Substitutions in an antibody Fv against a SPOR domain-containing protein from Betaproteobacteria

Target (residues written without a prefix): MANRILSSHDSPGADRCVDVFVRDDGSFGFEEYRRDPEDLRGWQCLNRYGRLAFPTEAEAREAAKSAVPWMSEDAQ

Starting Fv (heavy chain H:, light chain L:, each numbered sequentially): VH: DVQLQESGPGLVKPSQSLSLTCSVTGYLITVRAYWNWIRQFPGNKLEWMGYIDNSGLIRYNPSLKNRVSITRDTSKNQFFLKLNSVTAEDTARYYCTRVVEGKTYWGQGTLVTVSA VL: DIVMTQSQKFMSTSVGDRVSITCKASQNVYDYLAWYQQKPGQSPKLLIYSASSRFTGVPDRFTGSGSGTDFTLTINNMKSEDLADYFCQQLRSIPGTFGAGTKLELK

Predicted complex (target, then binder):
């Protein structure tokens, strides 16, 4: 069961990002990742929000903005 | 079914620039990942050259910093390597790779020979 | 740069053997270590990431162990299809350096 990533949104400091994704059952979700740009392992899952399910991409995106402070501050 | 395919000239003359394209299918280069260039010399030695990430942030191997540039074209879902002032020592098989969550996915590799 | 040392360039082995390939880092790389397999004429293929996690589709006879500076790739019940070059790479810091490789040969 592989989620399809619809978009990735990076924080201003380039050390966090949020994916918005869709599952095989058509539900949507989001999840936050972190990384250090100076190493090569890339983004690592924080495993904070991935179990939440939403009926639309727009609802998942709005939930992400509510849950993740830096997404609201970025205003997009 | 994500695929990475390198392309570009197989023969480059010394002092000129080497330019390669990585064409990516099945995954958008703007989705969370590092997009790397790695080369393999005759004798099998591997060298990481640099990455461009999903947001366009770039990091280079310090040993190549003054000669290498990595760019992308998100509308074509491609990223690029340019290596300036090449010598015979730059003869290698060049790979593009995708790194997600510590996992590296390799392209097919393309041989570039630098010869007069 | 962090130097990754694979002390054995060649290893002679037989089908059915247990083979251990070592990789040593010049500095602590925690578990930020990958193992790759490369067969003649092919691209490298990921076997192990994060020092001990098997990549999808990799047979369970391949195991990665170690952390910090000393790492081992072990092949239990060696098969002829396992004849290849094996490389480690540290992913802890730029530039992500590779070991020089270990070639497995039949004896």
């Amino acid at each position: 069961m592989a989620n399809r990533i619809l978009s990735s949104h990076d924080s201003p400091g380039a050390d966090r990002c949020v994916d918005v994704f869709v599952r095989d059952d058509g539900s949507f979700g989001f999840e936050e990742y972190r990384r250090d740009p100076e190493d090569l392992r890339g983004w690592q899952c924080l495993n904070r929000y991935g179990r939440l399910a939403f009926p639309t991409e727009a609802e998942a995106r709005e939930a992400a903005k509510s849950a993740v402070p830096w997404m609201s501050e970025d205003a997009q | 079914d994500v695929q990475l395919q390198e392309s570009g000239p197989g023969l480059v003359k010394p002092s000129q620039s080497l330019s390669l394209t990585c064409s990516v299918t099945g995954y958008l280069i703007t989705v969370r990942a590092y997009w790397n260039w790695i080369r393999q010399f005759p004798g099998n030695k591997l060298e990481w050259m640099g990455y461009i990430d999903n947001s366009g942030l770039i990091r280079y191997n310090p040993s190549l910093k003054n000669r290498v540039s990595i760019t992308r074209d998100t509308s074509k879902n491609q990223f690029f390597l340019k290596l300036n002032s090449v010598t015979a020592e730059d003869t290698a098989r060049y790979y593009c790779t995708r790194v997600v969550e510590g996992k590296t996915y390799w392209g097919q590799g393309t041989l570039v020979t630098v010869s007069a | 740069d962090i130097v990754m040392t694979q002390s054995q360039k060649f290893m002679s082995t037989s089908v059915g053997d247990r083979v251990s390939i070592t990789c040593k880092a010049s500095q602590n790389v925690y578990d930020y270590l990958a193992w790759y397999q490369q067969k003649p004429g092919q691209s490298p293929k990921l076997l192990i990431y994060s020092a001990s996690s098997r990549f999808t589709g990799v047979p369970d006879r391949f195991t990665g162990s170690g952390s910090g500076t000393d790492f081992t790739l072990t092949i239990n019940n060696m098969k002829s299809e396992d004849l290849a070059d094996y490389f480690c790479q540290q992913l802890r810091s730029i530039p992500g350096t590779f070991g020089a490789g270990t070639k497995l040969e039949l004896k």

All structures and effects are computed rather than measured, and each effect rests on a model's assessment of the predicted interface.

Round 1. The substitutions are H:p.Arg32Ile, H:p.Leu57Ala and L:p.Ser93Arg. H:Arg32, in CDR-H1, forms a salt bridge with Asp19, hydrogen-bonds to Ser8 and Tyr33, and lies against Cys17 and Trp43; the other two residues only graze the target. If you make these changes, predicted binding drops sharply, so the starting Fv remains the working design. H:Ile32 keeps the packing but none of the polar bonds, suggesting that hydrophobic contact alone is insufficient here.

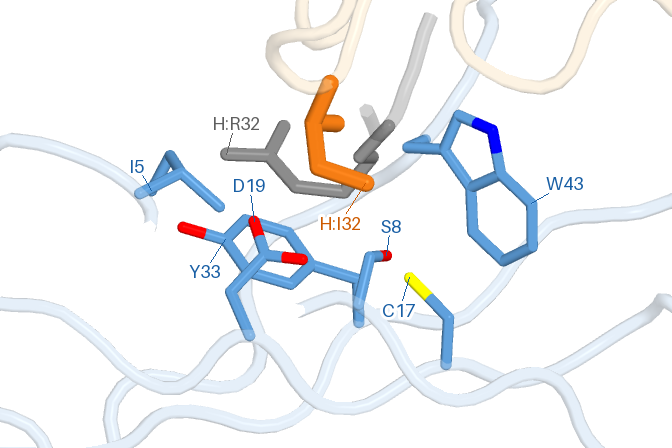
H:p.Arg32Ile near target Asp19, Tyr33 and Trp43, with the old side chain gray, the new one orange and target residues blue. Only one of the repeated predictions is pictured each time, with dashes for its possible hydrogen bonds; the description keeps to bonds found in a majority of the models.

Round 2. L:p.Tyr32Phe, L:p.Leu91Asn and L:p.Gly96Asp alter residues facing a target loop. L:Tyr32 rests on Asp39 and Arg41, L:Leu91 contacts Leu40 and Arg41, and L:Gly96 skims Leu40. With these, the binder is predicted to bind less avidly, and they are dropped. The pose shifts: L:Asp96 pairs with Arg41, but Leu40 loses its backbone bond to L:91 and its packing against H:Trp48. The new salt bridge apparently cannot repay that loss.

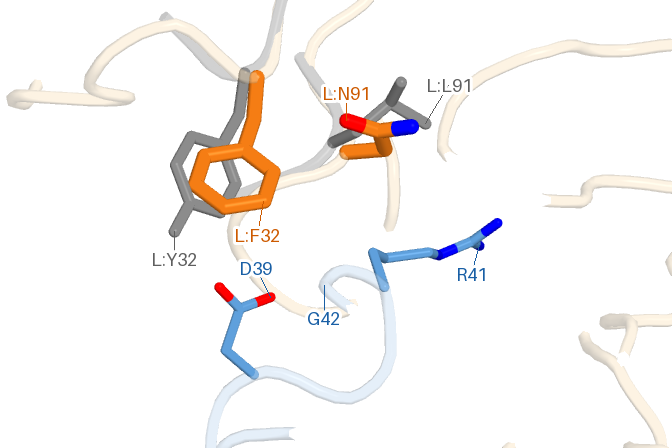
L:p.Leu91Asn and L:p.Tyr32Phe near target Asp39 and Arg41, with the old binder superposed on the new pose.

Round 3. H:p.Arg32Trp, H:p.Ser55Thr and L:p.Ser93Tyr replace the partner of Asp19, a CDR-H2 hydrogen bond to Asp10, and a marginal neighbor of Glu38. If they are made, the binder is predicted to bind far worse; none is kept. H:Trp32 hydrogen-bonds to Asp19 but offers no charge, and Asp10 loses its bonds to both H:54 and H:55. Either loss could contribute.

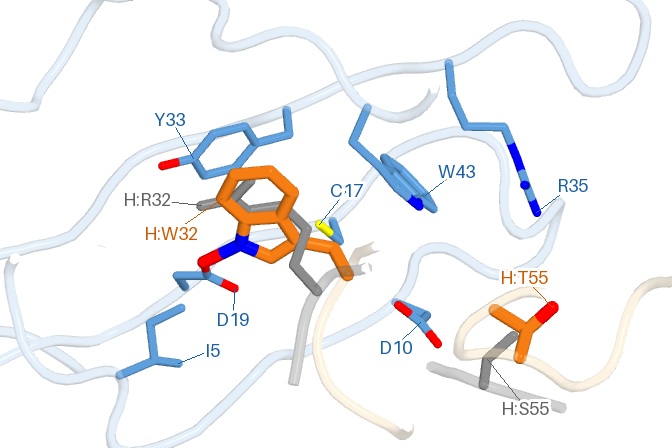
H:p.Arg32Trp and H:p.Ser55Thr near target Asp10, Asp19 and Trp43.

Round 4. The substitutions are H:p.Thr30Ser, H:p.Asn54Thr and L:p.Leu91Val. H:Thr30 brushes Ser8, H:Asn54 hydrogen-bonds to Asp10 and Trp43, and L:Leu91 spans Leu40 and Arg41. This variant's modelled binding is weaker than that of the working design, which stands. H:Ser30 and H:Thr54 make no lasting contact, while L:Val91 holds Leu40 alone. Threonine plausibly lacks the reach of the asparagine amide.

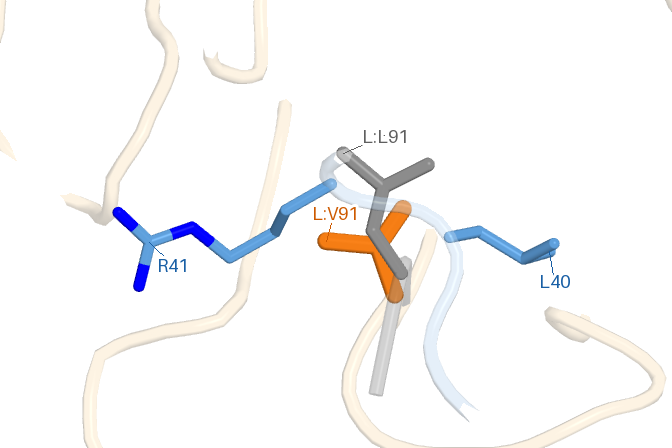
L:p.Leu91Val beside target Leu40 and Arg41.

Round 5. H:p.Val31Leu changes a residue lying on Ile5, and H:p.Gly102Asp changes a CDR-H3 residue bonded to the Arg41 backbone. As for this pair, the prediction is tighter binding, and both enter the working design. H:Leu31 extends along the target strand to Ser7, while H:Asp102 lies against Arg41 and hydrogen-bonds to Gln44. Added coverage and an acid beside arginine may both help. L:Leu91 leaves Arg41, so that contact seems dispensable.

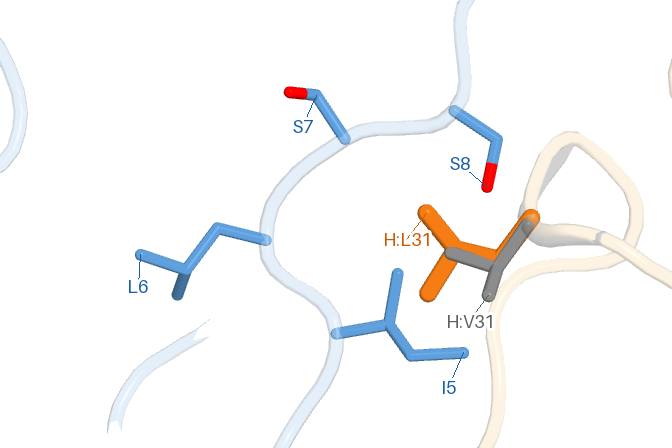
H:p.Val31Leu beside target Ile5 to Ser8.

Round 6. H:p.Arg32Tyr, H:p.Tyr34Phe and L:p.Pro95Val alter the Asp19 partner, a ring that bonds to Arg35 and covers Gly42 and Trp43, and a proline near Leu40. Carrying these, the Fv is expected to be a much weaker binder, and they are discarded. The model cannot place it reliably, so contacts offer no explanation, although a positive charge and a hydroxyl that served the interface are both gone.

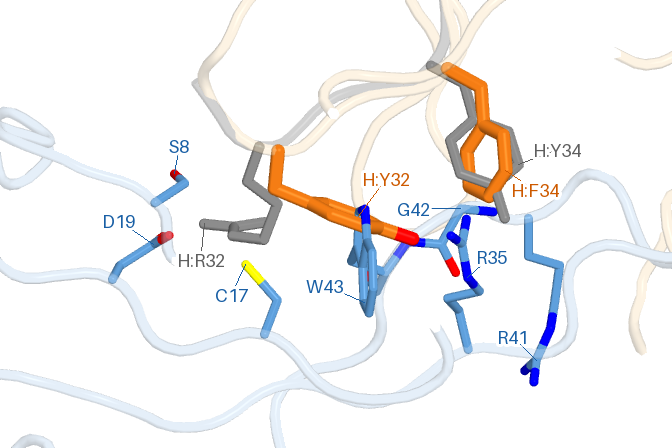
H:p.Arg32Tyr and H:p.Tyr34Phe near target Asp19 and Arg35, with the variant superposed on the earlier pose.

Round 7. The substitutions are H:p.Tyr34His, H:p.Val100Asp and H:p.Glu101Gln. H:Tyr34 bonds to Arg35, H:Val100 has no stable contact, and H:Glu101 now only skirts Tyr33 and Trp43. If you make these, predicted binding goes up, and all join the working design. H:His34 preserves the Arg35 bond, H:Asp100 lies near Arg41, H:Gln101 pairs backbones with Arg41 and Trp43, and H:Val99 meets Arg41. CDR-H3 seems better seated, though no single substitution can be credited.

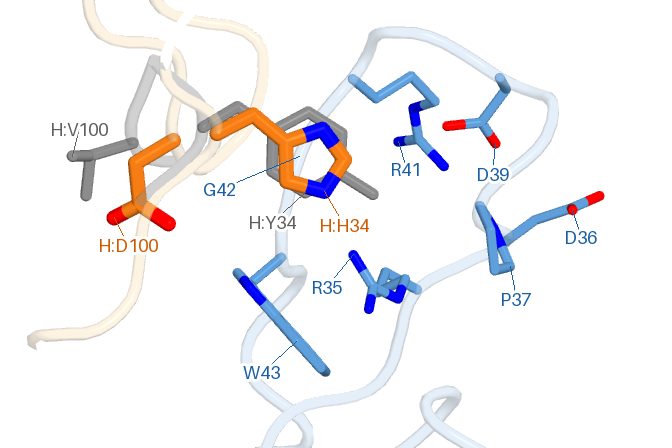
H:p.Tyr34His and H:p.Val100Asp near target Arg35, Arg41 and Trp43.

Round 8. H:p.Tyr27Glu, H:p.Arg32Trp and H:p.Tyr51Leu replace a ring on Ile5, the Asp19 partner, and a ring that covers Leu40 and bonds to the Pro37 backbone. With these, the binder is expected to bind far less avidly, and the working design is unchanged. H:Glu27 disengages, H:Trp32 contacts Ile5 instead of Asp19, and H:Leu51 scarcely reaches Leu40. The salt bridge from H:Arg59 to Glu38 also disappears, so the damage is probably shared.

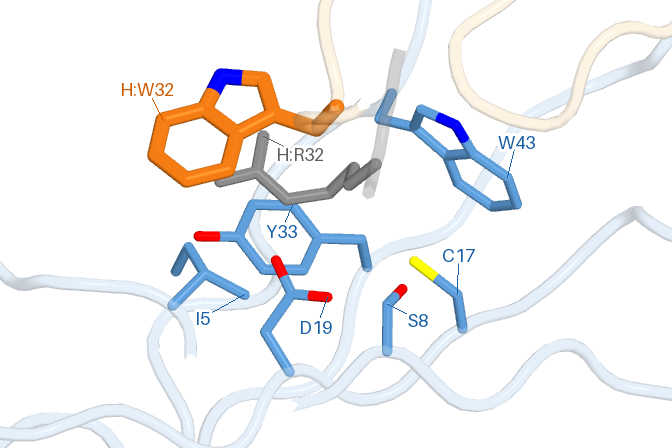
H:p.Arg32Trp near target Ile5, Asp19 and Trp43.

Round 9. The substitutions are H:p.Ser55His, H:p.Asp102Glu and L:p.Gly96Ser. H:Ser55 bonds to Asp10, H:Asp102 now salt-bridges Arg41 as well as bonding to Gln44, and L:Gly96 borders Leu40. If these are made, the binder is predicted to bind worse, and they are not retained. H:His55 and H:Glu102 preserve their predecessors' bonds, and L:Ser96 settles against Leu40, so the contacts leave the decline unexplained.

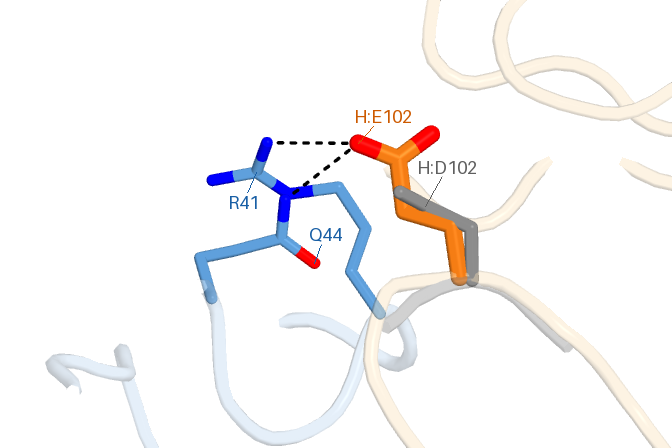
H:p.Asp102Glu beside target Arg41 and Gln44.

Round 10. H:p.Leu57Phe changes a residue loosely adjoining Ala14, Arg35 and Pro37, and H:p.Val99Thr changes one resting on Arg41. This variant's computed binding is on par with that of the working design, which is kept. H:Phe57 lies against Ala14 and Pro37, but H:Thr99 loosens from Arg41 and H:Asp102 releases Gln44. These changes may cancel, or each may matter little.

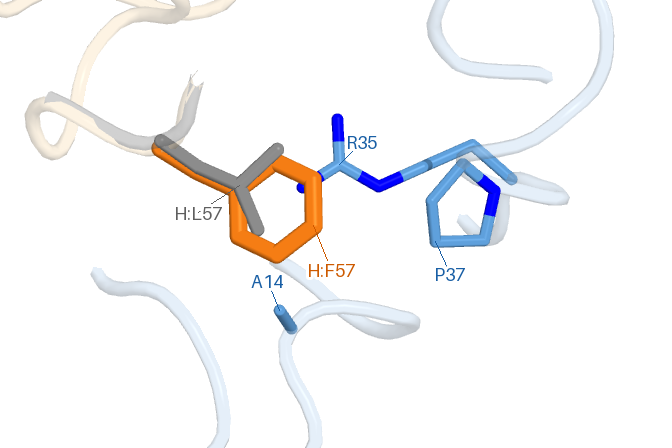
H:p.Leu57Phe beside target Ala14, Arg35 and Pro37.

Round 11. H:p.Thr30Leu, H:p.Arg32Leu and H:p.Asp100Phe replace a light contact with Ser8, the Asp19 partner, and an acid near Arg41. For this combination, the prediction is much looser binding, and it is set aside. H:Leu32, like isoleucine earlier, retains the packing without the polar bonds. H:Leu30 and H:Phe100 hardly engage, and H:Gln101 loses its Arg41 bond. The missing arginine is again the likeliest cause.

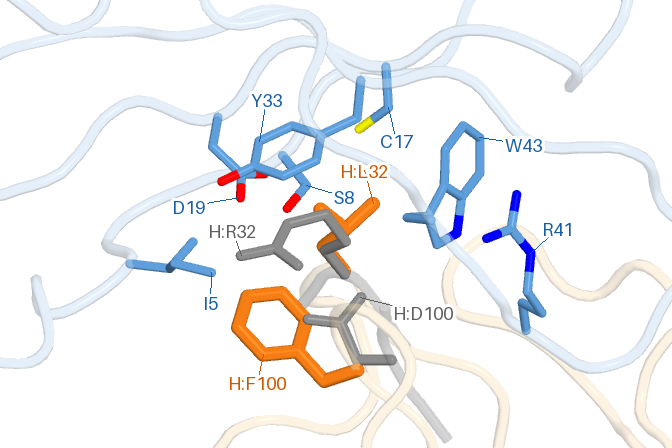
H:p.Arg32Leu and H:p.Asp100Phe near target Asp19, Tyr33 and Arg41.

Round 12. H:p.Asn54Trp and H:p.Ser55Lys replace the residues that hydrogen-bond to Asp10. Carrying them, the Fv is expected to be a weaker binder, and neither is adopted. H:Trp54 spreads across Ser8, His9, Asp10, Cys17 and Trp43, while H:Lys55 touches Asp10 without a salt bridge. Both lose their hydrogen bonds, and H:Arg32 loses its bond to Ser8, suggesting that bulk cannot replace well-placed polar groups here.

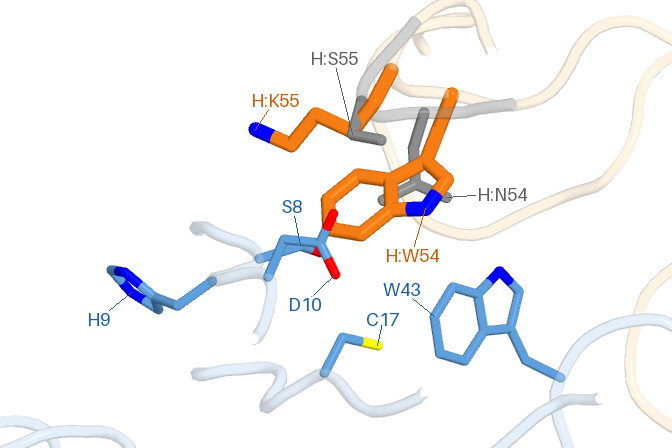
H:p.Asn54Trp and H:p.Ser55Lys near target Ser8, Asp10 and Trp43.

Round 13. L:p.Tyr32Trp changes a ring that now both covers and hydrogen-bonds to Arg41, and L:p.Ser93Gly changes a residue bordering Glu38 and Asp39. If you make these, predicted binding stays about level, and the working design is unchanged. L:Trp32 still lies on Arg41 without the hydrogen bond, and L:Gly93 remains peripheral. A large ring may suffice at L:32.

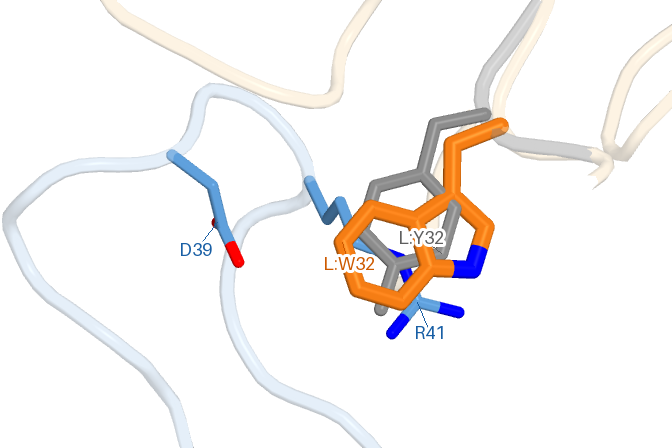
L:p.Tyr32Trp beside target Asp39 and Arg41.

Round 14. H:p.Val99Thr and H:p.Gln101Glu alter a side chain on Arg41 and a residue whose backbone pairs with Arg41 and Trp43. With these, the binder is predicted to bind about as before, and they are not carried forward. All those contacts persist. Threonine resembles valine in shape, and H:101 bonds through its main chain, which suggests that glutamine contributes little to the gain in round 7.

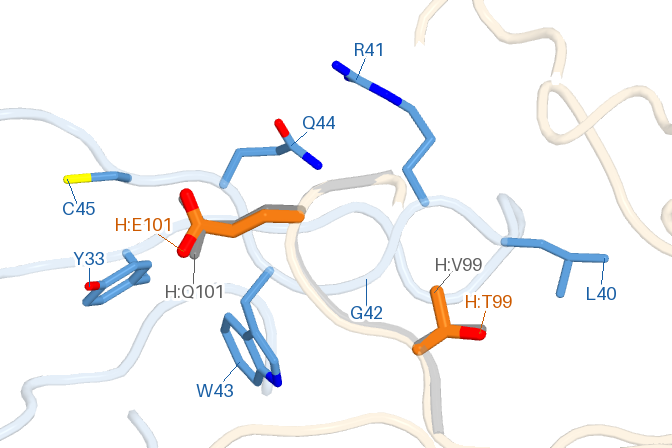
H:p.Gln101Glu and H:p.Val99Thr near target Arg41 and Trp43.

Round 15. H:p.His34Leu replaces the residue that bonds to Arg35 and covers Gly42, and H:p.Val99Leu enlarges one resting on Arg41. If these are made, the binder is predicted to bind worse, and both are dropped. H:Leu99 additionally reaches Leu40, while H:Leu34 keeps Gly42 but loses Arg35. That lost bond is a plausible cause, since phenylalanine in round 6 also lacks a polar group.

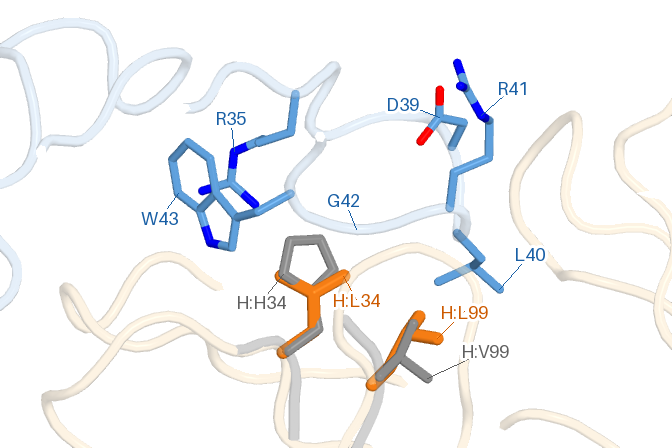
H:p.His34Leu and H:p.Val99Leu near target Arg35, Leu40 and Gly42.

The best design overall is that of round 7, carrying H:p.Val31Leu, H:p.Tyr34His, H:p.Val100Asp, H:p.Glu101Gln and H:p.Gly102Asp. Its interface is confidently modelled, and it is predicted to bind far better than the starting Fv.

Final sequence: VH: DVQLQESGPGLVKPSQSLSLTCSVTGYLITLRAHWNWIRQFPGNKLEWMGYIDNSGLIRYNPSLKNRVSITRDTSKNQFFLKLNSVTAEDTARYYCTRVDQDKTYWGQGTLVTVSA VL: DIVMTQSQKFMSTSVGDRVSITCKASQNVYDYLAWYQQKPGQSPKLLIYSASSRFTGVPDRFTGSGSGTDFTLTINNMKSEDLADYFCQQLRSIPGTFGAGTKLELK

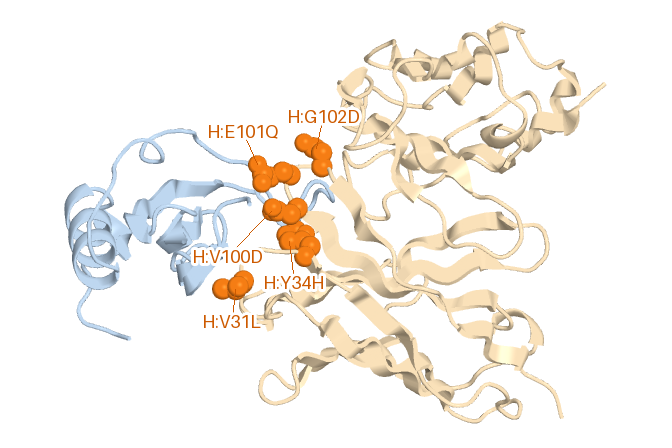
The whole final complex, with the target pale blue, the binder pale orange and side chains that differ from the start as orange spheres.

On the target's strands, the predictions favor arginine at H:32, pairing with Asp19 while lying against Tyr33 and Trp43. Every variant lacking it fares far worse, although each carries other substitutions too. They also favor asparagine at H:54 and serine at H:55 for Asp10, and H:Tyr27 and H:Leu31 over Ile5.

Along the target loop, the predictions favor a hydrogen-bonding ring at H:34 and H:Asp53 for Arg35, and H:Arg59 for Glu38. Leu40 is best enclosed by H:Trp48, H:Tyr51, L:Leu91 and L:Ile94. Arg41 suits aspartate at H:102, a large ring at L:32 and backbone pairing with CDR-H3. Modest changes at H:57, H:99, H:101 and L:93 appear tolerated. The predictions argue against trading polar bonds for hydrophobic bulk at H:32, H:34 or H:54, and against placing polar or charged groups in the pocket around Leu40.